# Redesigning a minibinder against an ABM domain-containing protein

The target is an ABM domain-containing protein: MGTDQIDLVAIITPKKGQTERFLSLFAACAAHAEKSEPGTLRYRIHRGKRDETSGAEELVVCETYENAAALQTHLAGAHVKAMVGEIEAGTLTENVKVIHVTPGAGYERARF

The starting minibinder: MSRRERRRRAARFIRRGIRRVKRARRRGRRAARRLARRLEAMLKGDAEAAVMLFGPSLFSLAAEGRITIEELEALLRTLAR

This is the structural model for those sequences.
Amino acid sequence: MGTDQIDLVAIITPKKGQTERFLSLFAACAAHAEKSEPGTLRYRIHRGKRDETSGAEELVVCETYENAAALQTHLAGAHVKAMVGEIEAGTLTENVKVIHVTPGAGYERARF
Amino acid sequence: MSRRERRRRAARFIRRGIRRVKRARRRGRRAARRLARRLEAMLKGDAEAAVMLFGPSLFSLAAEGRITIEELEALLRTLAR
Repeated sequence: MGTDQIDLVAIITPKKGQTERFLSLFAACAAHAEKSEPGTLRYRIHRGKRDETSGAEELVVCETYENAAALQTHLAGAHVKAMVGEIEAGTLTENVKVIHVTPGAGYERARF
Repeated sequence: MSRRERRRRAARFIRRGIRRVKRARRRGRRAARRLARRLEAMLKGDAEAAVMLFGPSLFSLAAEGRITIEELEALLRTLAR
């Protein structure tokens, strides 16, 4: 089993009017992960600024898993399957892209 | 899109992803080929969307050696139910 942490970034374009529903479904996944998935080390969603010209909205999710087993546990979860099911139905999102990422450059300051 | 068309699309996607993994790794080429055959036999429709959604990142992880071929299989099977 792999030992390296896994970082994923998801970029979501919600369908018009569906941003709050996406956030609600994501929040259910996050609540379960916070309570019951100790290997899901980071699970956050960010709302992108609207382009004043287009009005388009993008959501950016940052996920960190302790290892492949933690990612497997997360993907098997009922809340994740429900959200993926709505994505598959085509009613929630225009586009979703999930990217494995590794550090390129830069820093993060400790706040505490 | 029909069920048959979705299955063919998923199969092509899996073959392409596995080929990327094989090109990137010196070890495990035979295991990766066996995985492709097993996944094609296993994918029977509704799992296609989840595999298409997460597959690129999982194939990237495997190609970079961040997960093993066995771990890649477990993750893809989890997506496929």

Every structure and binding outcome here comes from prediction, and none has been measured.

## R66->K/E71->L

The binder's loop residue R66 hydrogen-bonds to the backbone of target Q5, while E71, on helix 4, rests against target A68. Which way does predicted affinity move with lysine and leucine in their places?

Sharply downward, so the starting design remains the current lead. No reliable bound arrangement emerges. Losing arginine's reach or glutamate's charge could matter, but there are no contacts to settle it.

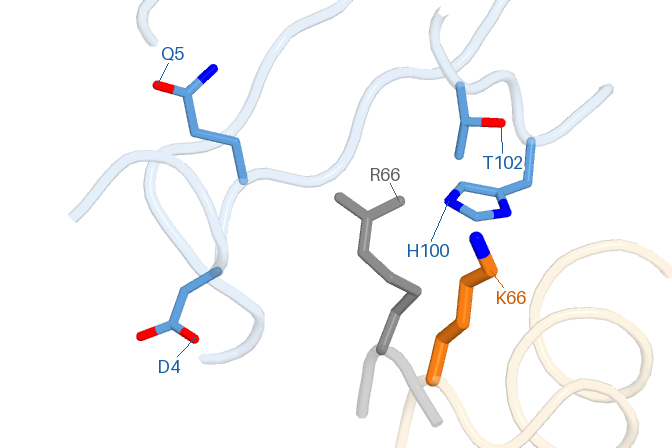
R66->K near target D4, Q5, H100 and T102, with the old side chain gray, the new one orange and target residues blue. Throughout, dashed lines are the polar contacts of just the one model drawn; the discussion ignores those that don't recur across predictions.

## S57->A

On binder helix 3, S57 lies against target V98, I99 and H100. How does an alanine version bind compared with the current lead?

More tightly, the prediction says, and it becomes the lead. A57 keeps the same neighbors, binder S60 gains a hydrogen bond to target H100, and binder D46 no longer sits near the like-charged target E88. Dropping the hydroxyl probably suits this partly greasy stretch of the target.

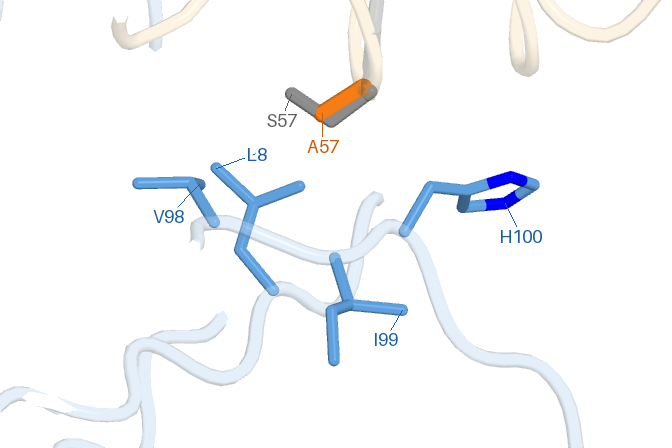
S57->A beside target L8, V98, I99 and H100.

## E48->D/A50->I/E64->M

Binder loop residue E48 has no steady partner on the target. On helix 3, A50 grazes target V84, and E64 grazes target H100 and T102. Does replacing all three raise, lower or preserve predicted binding?

It lowers it. I50 settles against target V84 and E88, and M64 against H100, but binder L53 loses target V98 and binder R66 loses a hydrogen bond to H100. The added bulk may disturb how helix 3 sits, though no single replacement can be blamed.

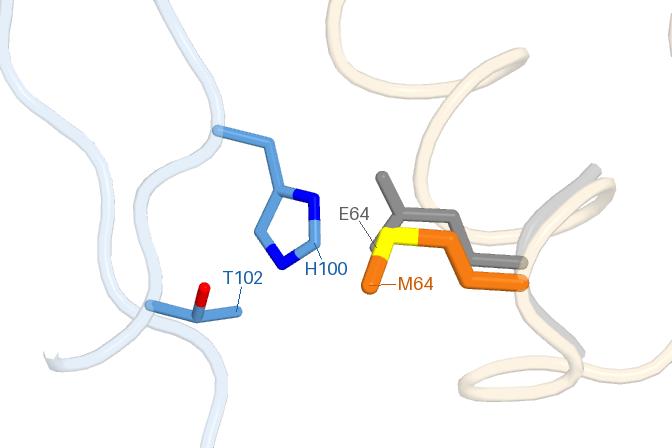
E64->M beside target H100 and T102.

## A49->E

Binder A49, on helix 3, touches target E88. Is predicted binding gained or reduced with glutamate here?

Neither; it is about the same, and the lead keeps alanine. E49 still touches E88, and the backbone of binder A50 gains a hydrogen bond to that residue. Two acids might be expected to repel, but flexible side chains can perhaps hold their charges apart.

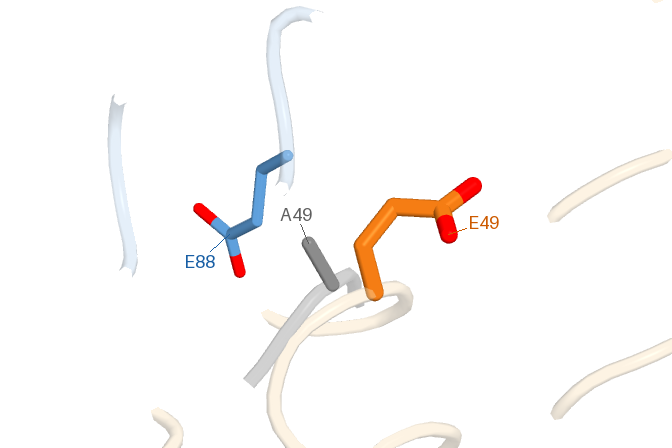
A49->E beside target E88.

## A50->R/I67->W/E71->Y

Binder A50 brushes target V84, loop residue I67 brushes target I6 and A68, and E71 leans on A68. Do three larger side chains bring stronger predicted binding?

No, it weakens greatly. The candidate finds no convincing position on the target. Crowding is a plausible cause, but where it might arise is unclear.

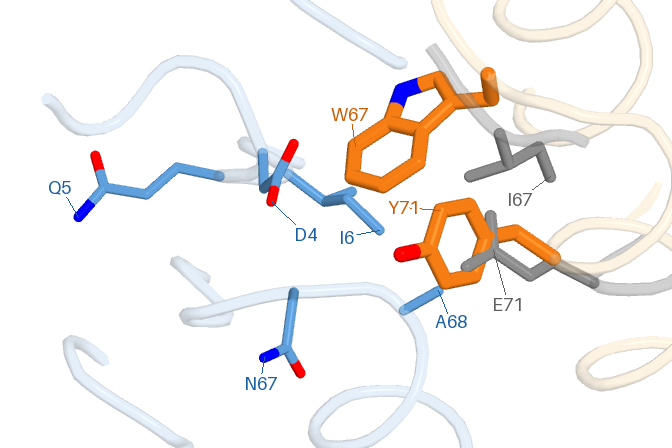
I67->W/E71->Y near target D4, Q5, I6, N67 and A68.

## A50->S

Serine adds a hydroxyl to binder A50, which only just reaches target V84. Is this candidate predicted to be a stronger binder or a weaker one?

Neither; it is roughly equivalent and is not adopted. S50 hydrogen-bonds to target E88 through both backbone and side chain, while binder L53 loses target V98 and binder R66 loses its bond to target H100. The gains and losses may cancel.

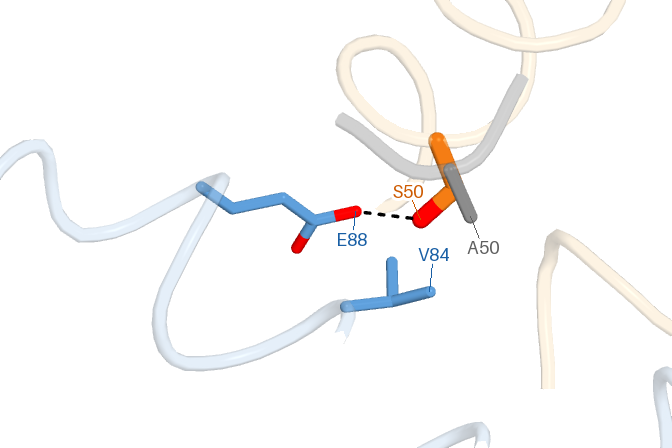
A50->S beside target V84 and E88.

## E48->P/L53->I

Binder E48 makes no lasting target contact, whereas L53, on helix 3, lies on the target's strand residues V96 and V98. Where do proline and isoleucine take predicted affinity?

Upward, and both join the lead. The contacts do not explain it: P48 merely skims target E88, I53 skims I87, V96 and V98, and binder F54 loses target V84. Proline might stiffen the loop before helix 3, but its effect is not isolated.

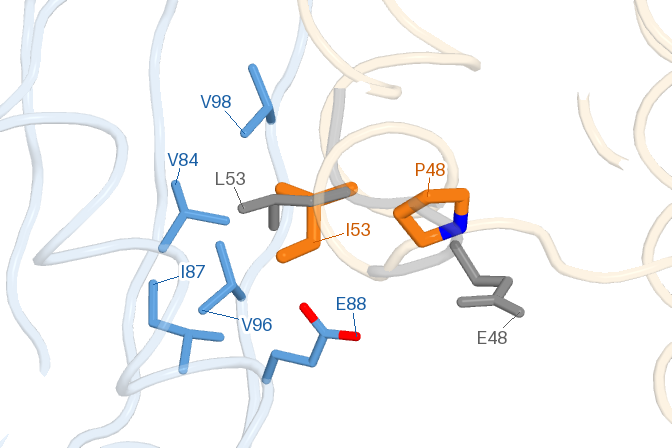
E48->P/L53->I near target V84, I87, E88, V96 and V98.

## F54->N/E64->D/E71->S

The ring of binder F54, on helix 3, presses on target L75 and V98. Binder E64 lightly meets target H100 and T102, and E71 meets target A68. How does a candidate with smaller polar residues at all three compare with the current lead?

It is predicted to bind far more weakly, with no dependable placement on the target. Taking an aromatic ring off a hydrophobic patch is the likeliest cause, although the other replacements may contribute.

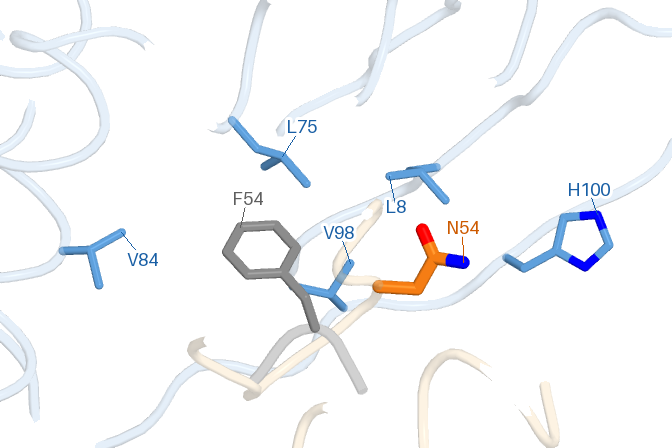
F54->N, laid onto the earlier design's pose, among target L8, L75, V84, V98 and H100.

## F54->W

Consider a larger ring in place of binder F54, against target L75 and V98. Does tryptophan raise, lower or preserve predicted binding?

It roughly preserves it, and the lead is unchanged. W54 holds both contacts and also reaches target V84. The patch seems to have room for either ring, with no clear reward for size alone.

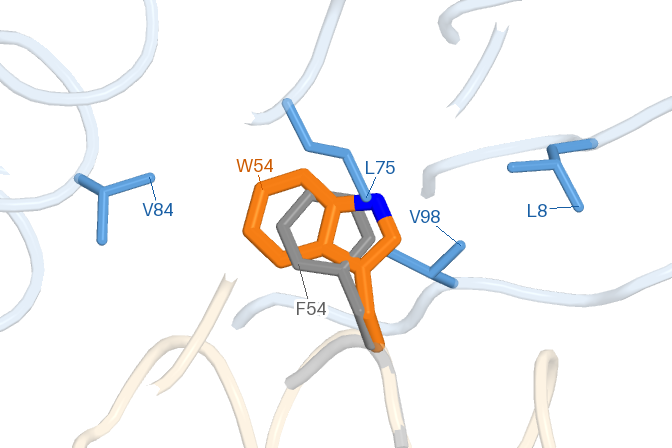
F54->W among target L8, L75, V84 and V98.

## E64->D/L76->F/A80->L

Binder E64 is at the edge of contact with target H100 and T102, while L76 and A80, on helix 4, have no steady target partners. Do a shorter acid and two larger hydrophobic residues strengthen predicted binding?

Yes, and all three carry forward. D64 and binder S60 now nestle against target H100, and the backbone of binder A49 hydrogen-bonds to target E88. Binder A57 loses H100, and R66 loses its bond to target Q5. F76 and L80 stay off the interface, so any help from them is presumably indirect, perhaps through the binder's own fold.

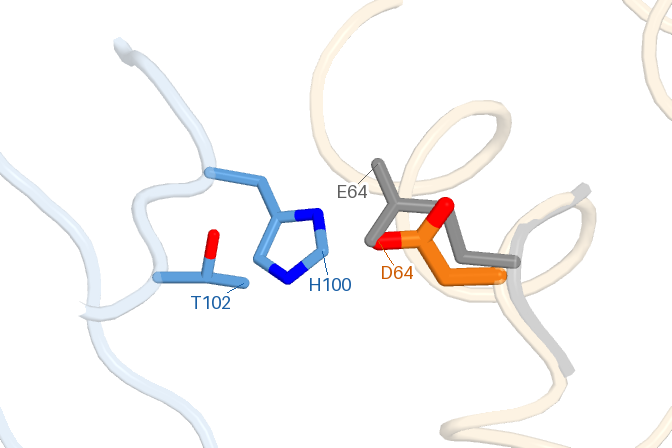
E64->D beside target H100 and T102.

## I53->Q/E71->I/L79->Q

In the current lead, I53 contacts target V96, E71 contacts target A68, and L79, on helix 4, contacts target L75. Is predicted binding gained or reduced when the two hydrophobic residues turn polar and the acid turns hydrophobic?

Greatly reduced, with no trustworthy model of the complex. Glutamine is probably a poor partner for the target's valine and leucine, though I71 could share the blame.

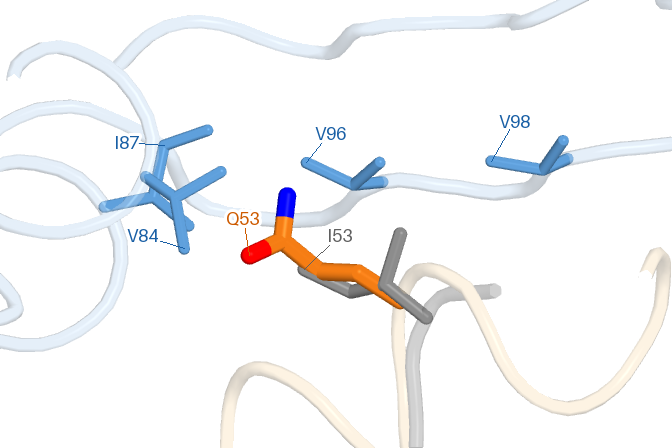
I53->Q near target V84, I87, V96 and V98.

## R66->E/E71->I/A74->V/L75->F

Binder R66 now hydrogen-bonds to the backbone of target T3 and lies against D4. On helix 4, E71 touches target A68, A74 grazes target Q72, and the binder's L75 sits on target L71 and Q72. Which way do these four replacements move predicted affinity?

Downward. F75 spreads over target A68, L71, Q72 and L75, and E66 hydrogen-bonds to target H100. However, I71 and V74 make only glancing contact, binder T78 loses its packing against Q72, and binder R81 loses a backbone hydrogen bond to target K81. The ring may displace helix 4, or an acid may be unwelcome near target D4.

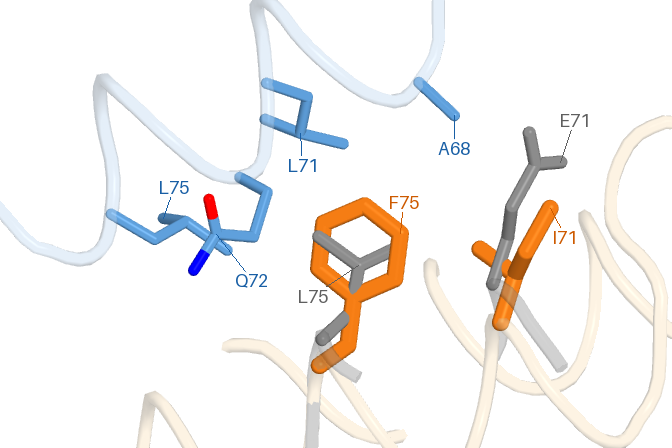
E71->I/L75->F beside target A68, L71, Q72 and L75.

## L35->V/M42->E/A50->S/F54->W

L35 and M42, on binder helix 2, have no regular target contact. Binder A50 brushes target V84, and F54 rests on target L75 and V98. How does this combination bind relative to the current lead?

It is predicted to bind more tightly and takes over as the lead. W54 spans target L75, V80, V84 and V98, S50 still only brushes V84, and V35 and E42 remain off the interface. Broader hydrophobic packing may outweigh contacts lost by binder S60, R66 and R81. Yet S50 and W54 each make little difference alone in earlier leads, so the gain may depend on their pairing, the helix 2 replacements or the newer background.

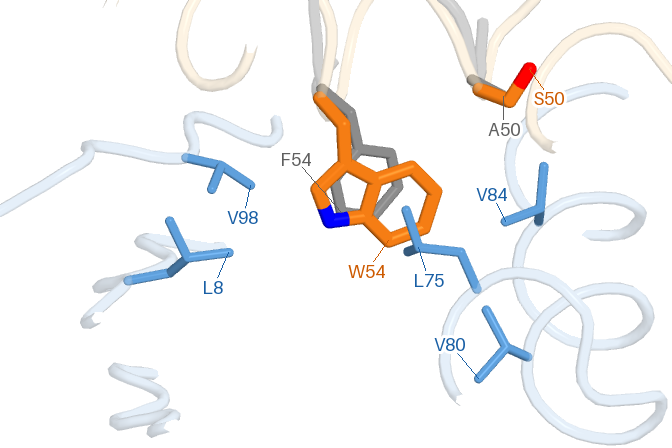
A50->S/F54->W among target L8, L75, V80, V84 and V98.

## D64->T/E71->W

Binder D64 sits against target H100, and binder E71 against target A68. Do threonine and tryptophan make a stronger predicted binder or a weaker one?

Neither; it is about level, and the lead stands. T64 keeps H100, and W71 covers target A68, A69 and Q72. Neither acid appears essential, and extra contact here brings no evident benefit.

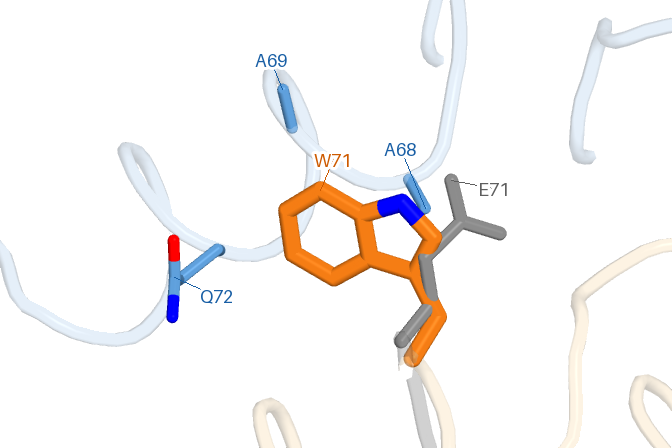
E71->W beside target A68, A69 and Q72.

## L58->I

Binder L58, on helix 3, makes faint contact with target L71. In which direction does its isomer, isoleucine, move predicted affinity?

It stays about where it is, and leucine is retained. I58 faintly touches target L75 instead. Both side chains probably engage too little for the branching to matter.

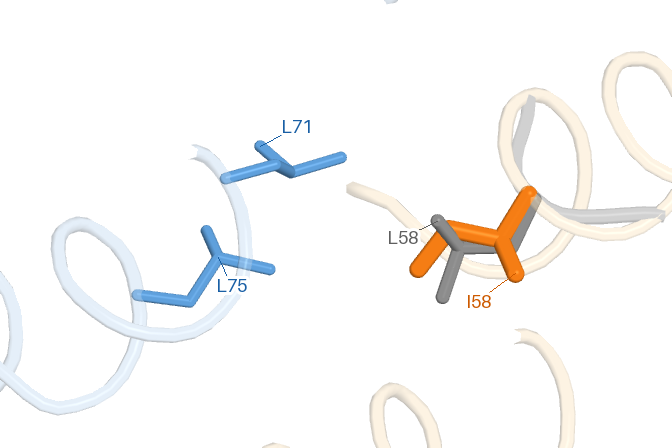
L58->I near target L71 and L75.

## E71->Q/L79->R/R81->Y

Binder E71 meets target A68, L79 meets target L75, and the terminal R81 skims target A76 and K81. How does this candidate compare with the current lead?

Its modelled binding is far weaker. Q71 keeps A68 and Y81 skims K81. R79 reaches target L75 and V84 but brings its positive charge close to K81, while binder W54 loses target V80 and V84, and I53 loses target I87. Arginine intruding on the hydrophobic patch is the main suspect, though it is not tested alone.

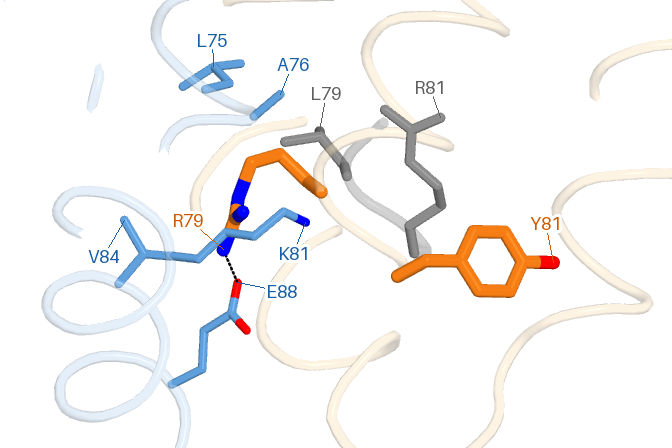
L79->R/R81->Y near target L75, A76, K81, V84 and E88.

## A49->R/L61->E/D64->E

Along binder helix 3, A49 touches target E88 and bonds to it through the backbone, L61 lies on target I6 and H100, and D64 also meets H100. Does this charged trio raise, lower or preserve predicted binding?

It lowers it steeply, leaving no credible bound structure. Burying glutamate beside target I6 could be costly, whatever arginine might offer to E88.

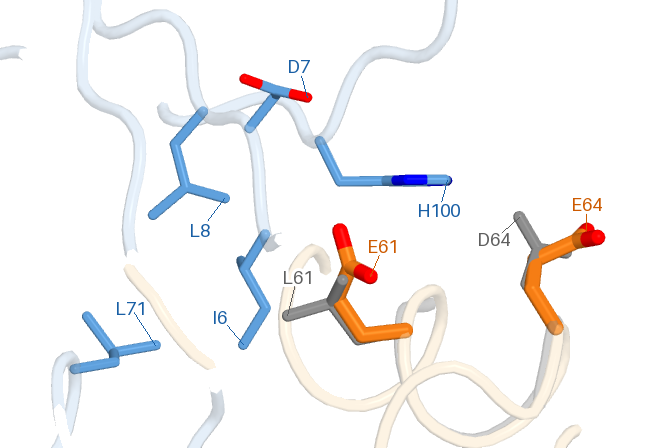
L61->E/D64->E near target I6, D7, L8, L71 and H100.

## L61->K/R66->P/L75->P

Binder L61 covers target I6 and H100, R66 hovers by target D4, Q5 and H100, and the binder's L75 presses on target L71 and Q72. Do a lysine and two prolines bring stronger predicted binding?

No, it weakens severely. K61 keeps leucine's neighbors and hydrogen-bonds to the backbone of target T3 and Q5, P66 grazes T3, and P75 retains both partners. But binder W54, A57 and E71 lose target V80, V98 and A68, respectively. Proline may distort helix 4, and a charge at binder position 61 may again be costly.

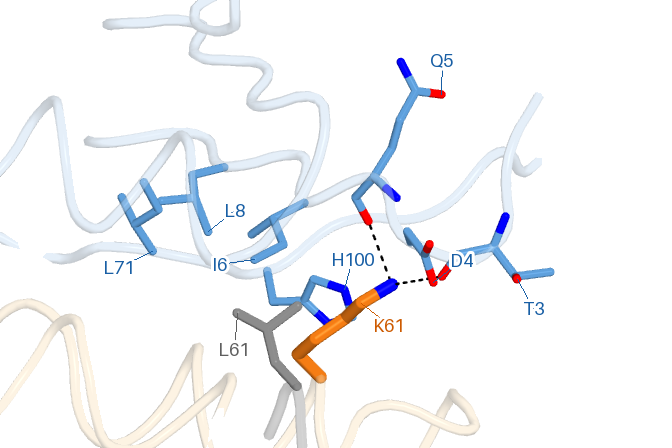
L61->K among target T3, D4, Q5, I6, L8, L71 and H100.

## What this target wants from a binder

The best design carries L35->V/M42->E/E48->P/A50->S/L53->I/F54->W/S57->A/E64->D/L76->F/A80->L. It is predicted to bind far better than the start, with a confidently modelled interface.

Its sequence: MSRRERRRRAARFIRRGIRRVKRARRRGRRAARRVARRLEAELKGDAPASVMIWGPALFSLAADGRITIEELEALFRTLLR

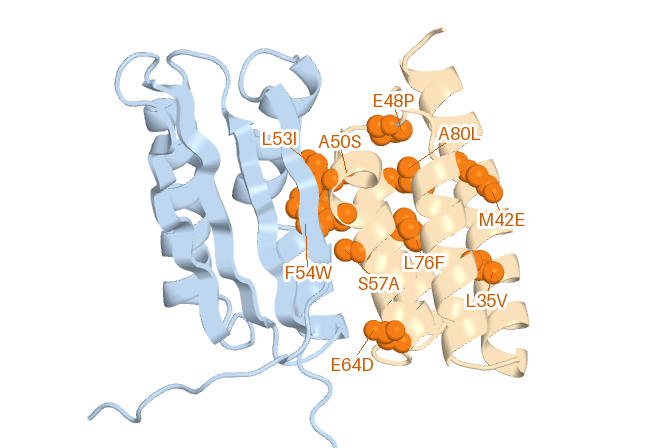
The final complex, with the target pale blue, the binder pale orange and side chains that differ from the start as orange spheres.

The predictions favor a largely hydrophobic face on binder helices 3 and 4. An aromatic residue at 54 bridges the target's helical L75, V80 and V84 and its strand residue V98. Around it, aliphatic side chains suit position 53 against target I87 and V96, 61 against target I6 and H100, 75 against target L71 and Q72, and 79 against target L75. Alanine at 57, over target V98, is the only replacement that helps when tested alone.

Polar contacts complete the modelled interface: the backbone of binder A49 hydrogen-bonds to target E88, S60 to target H100, and T78 to target Q72. Binder positions 64 and 71 tolerate some uncharged residues, and position 50 accepts alanine or serine.

The predictions disfavor candidates with polar residues at binder positions 53 or 54, polar or charged ones at 79, charges at 61, or proline within helix 4. Each of those warnings comes from replacements made in groups, so each is an inference. Added contact alone is an unreliable guide, since several candidates reach more target residues and fare no better.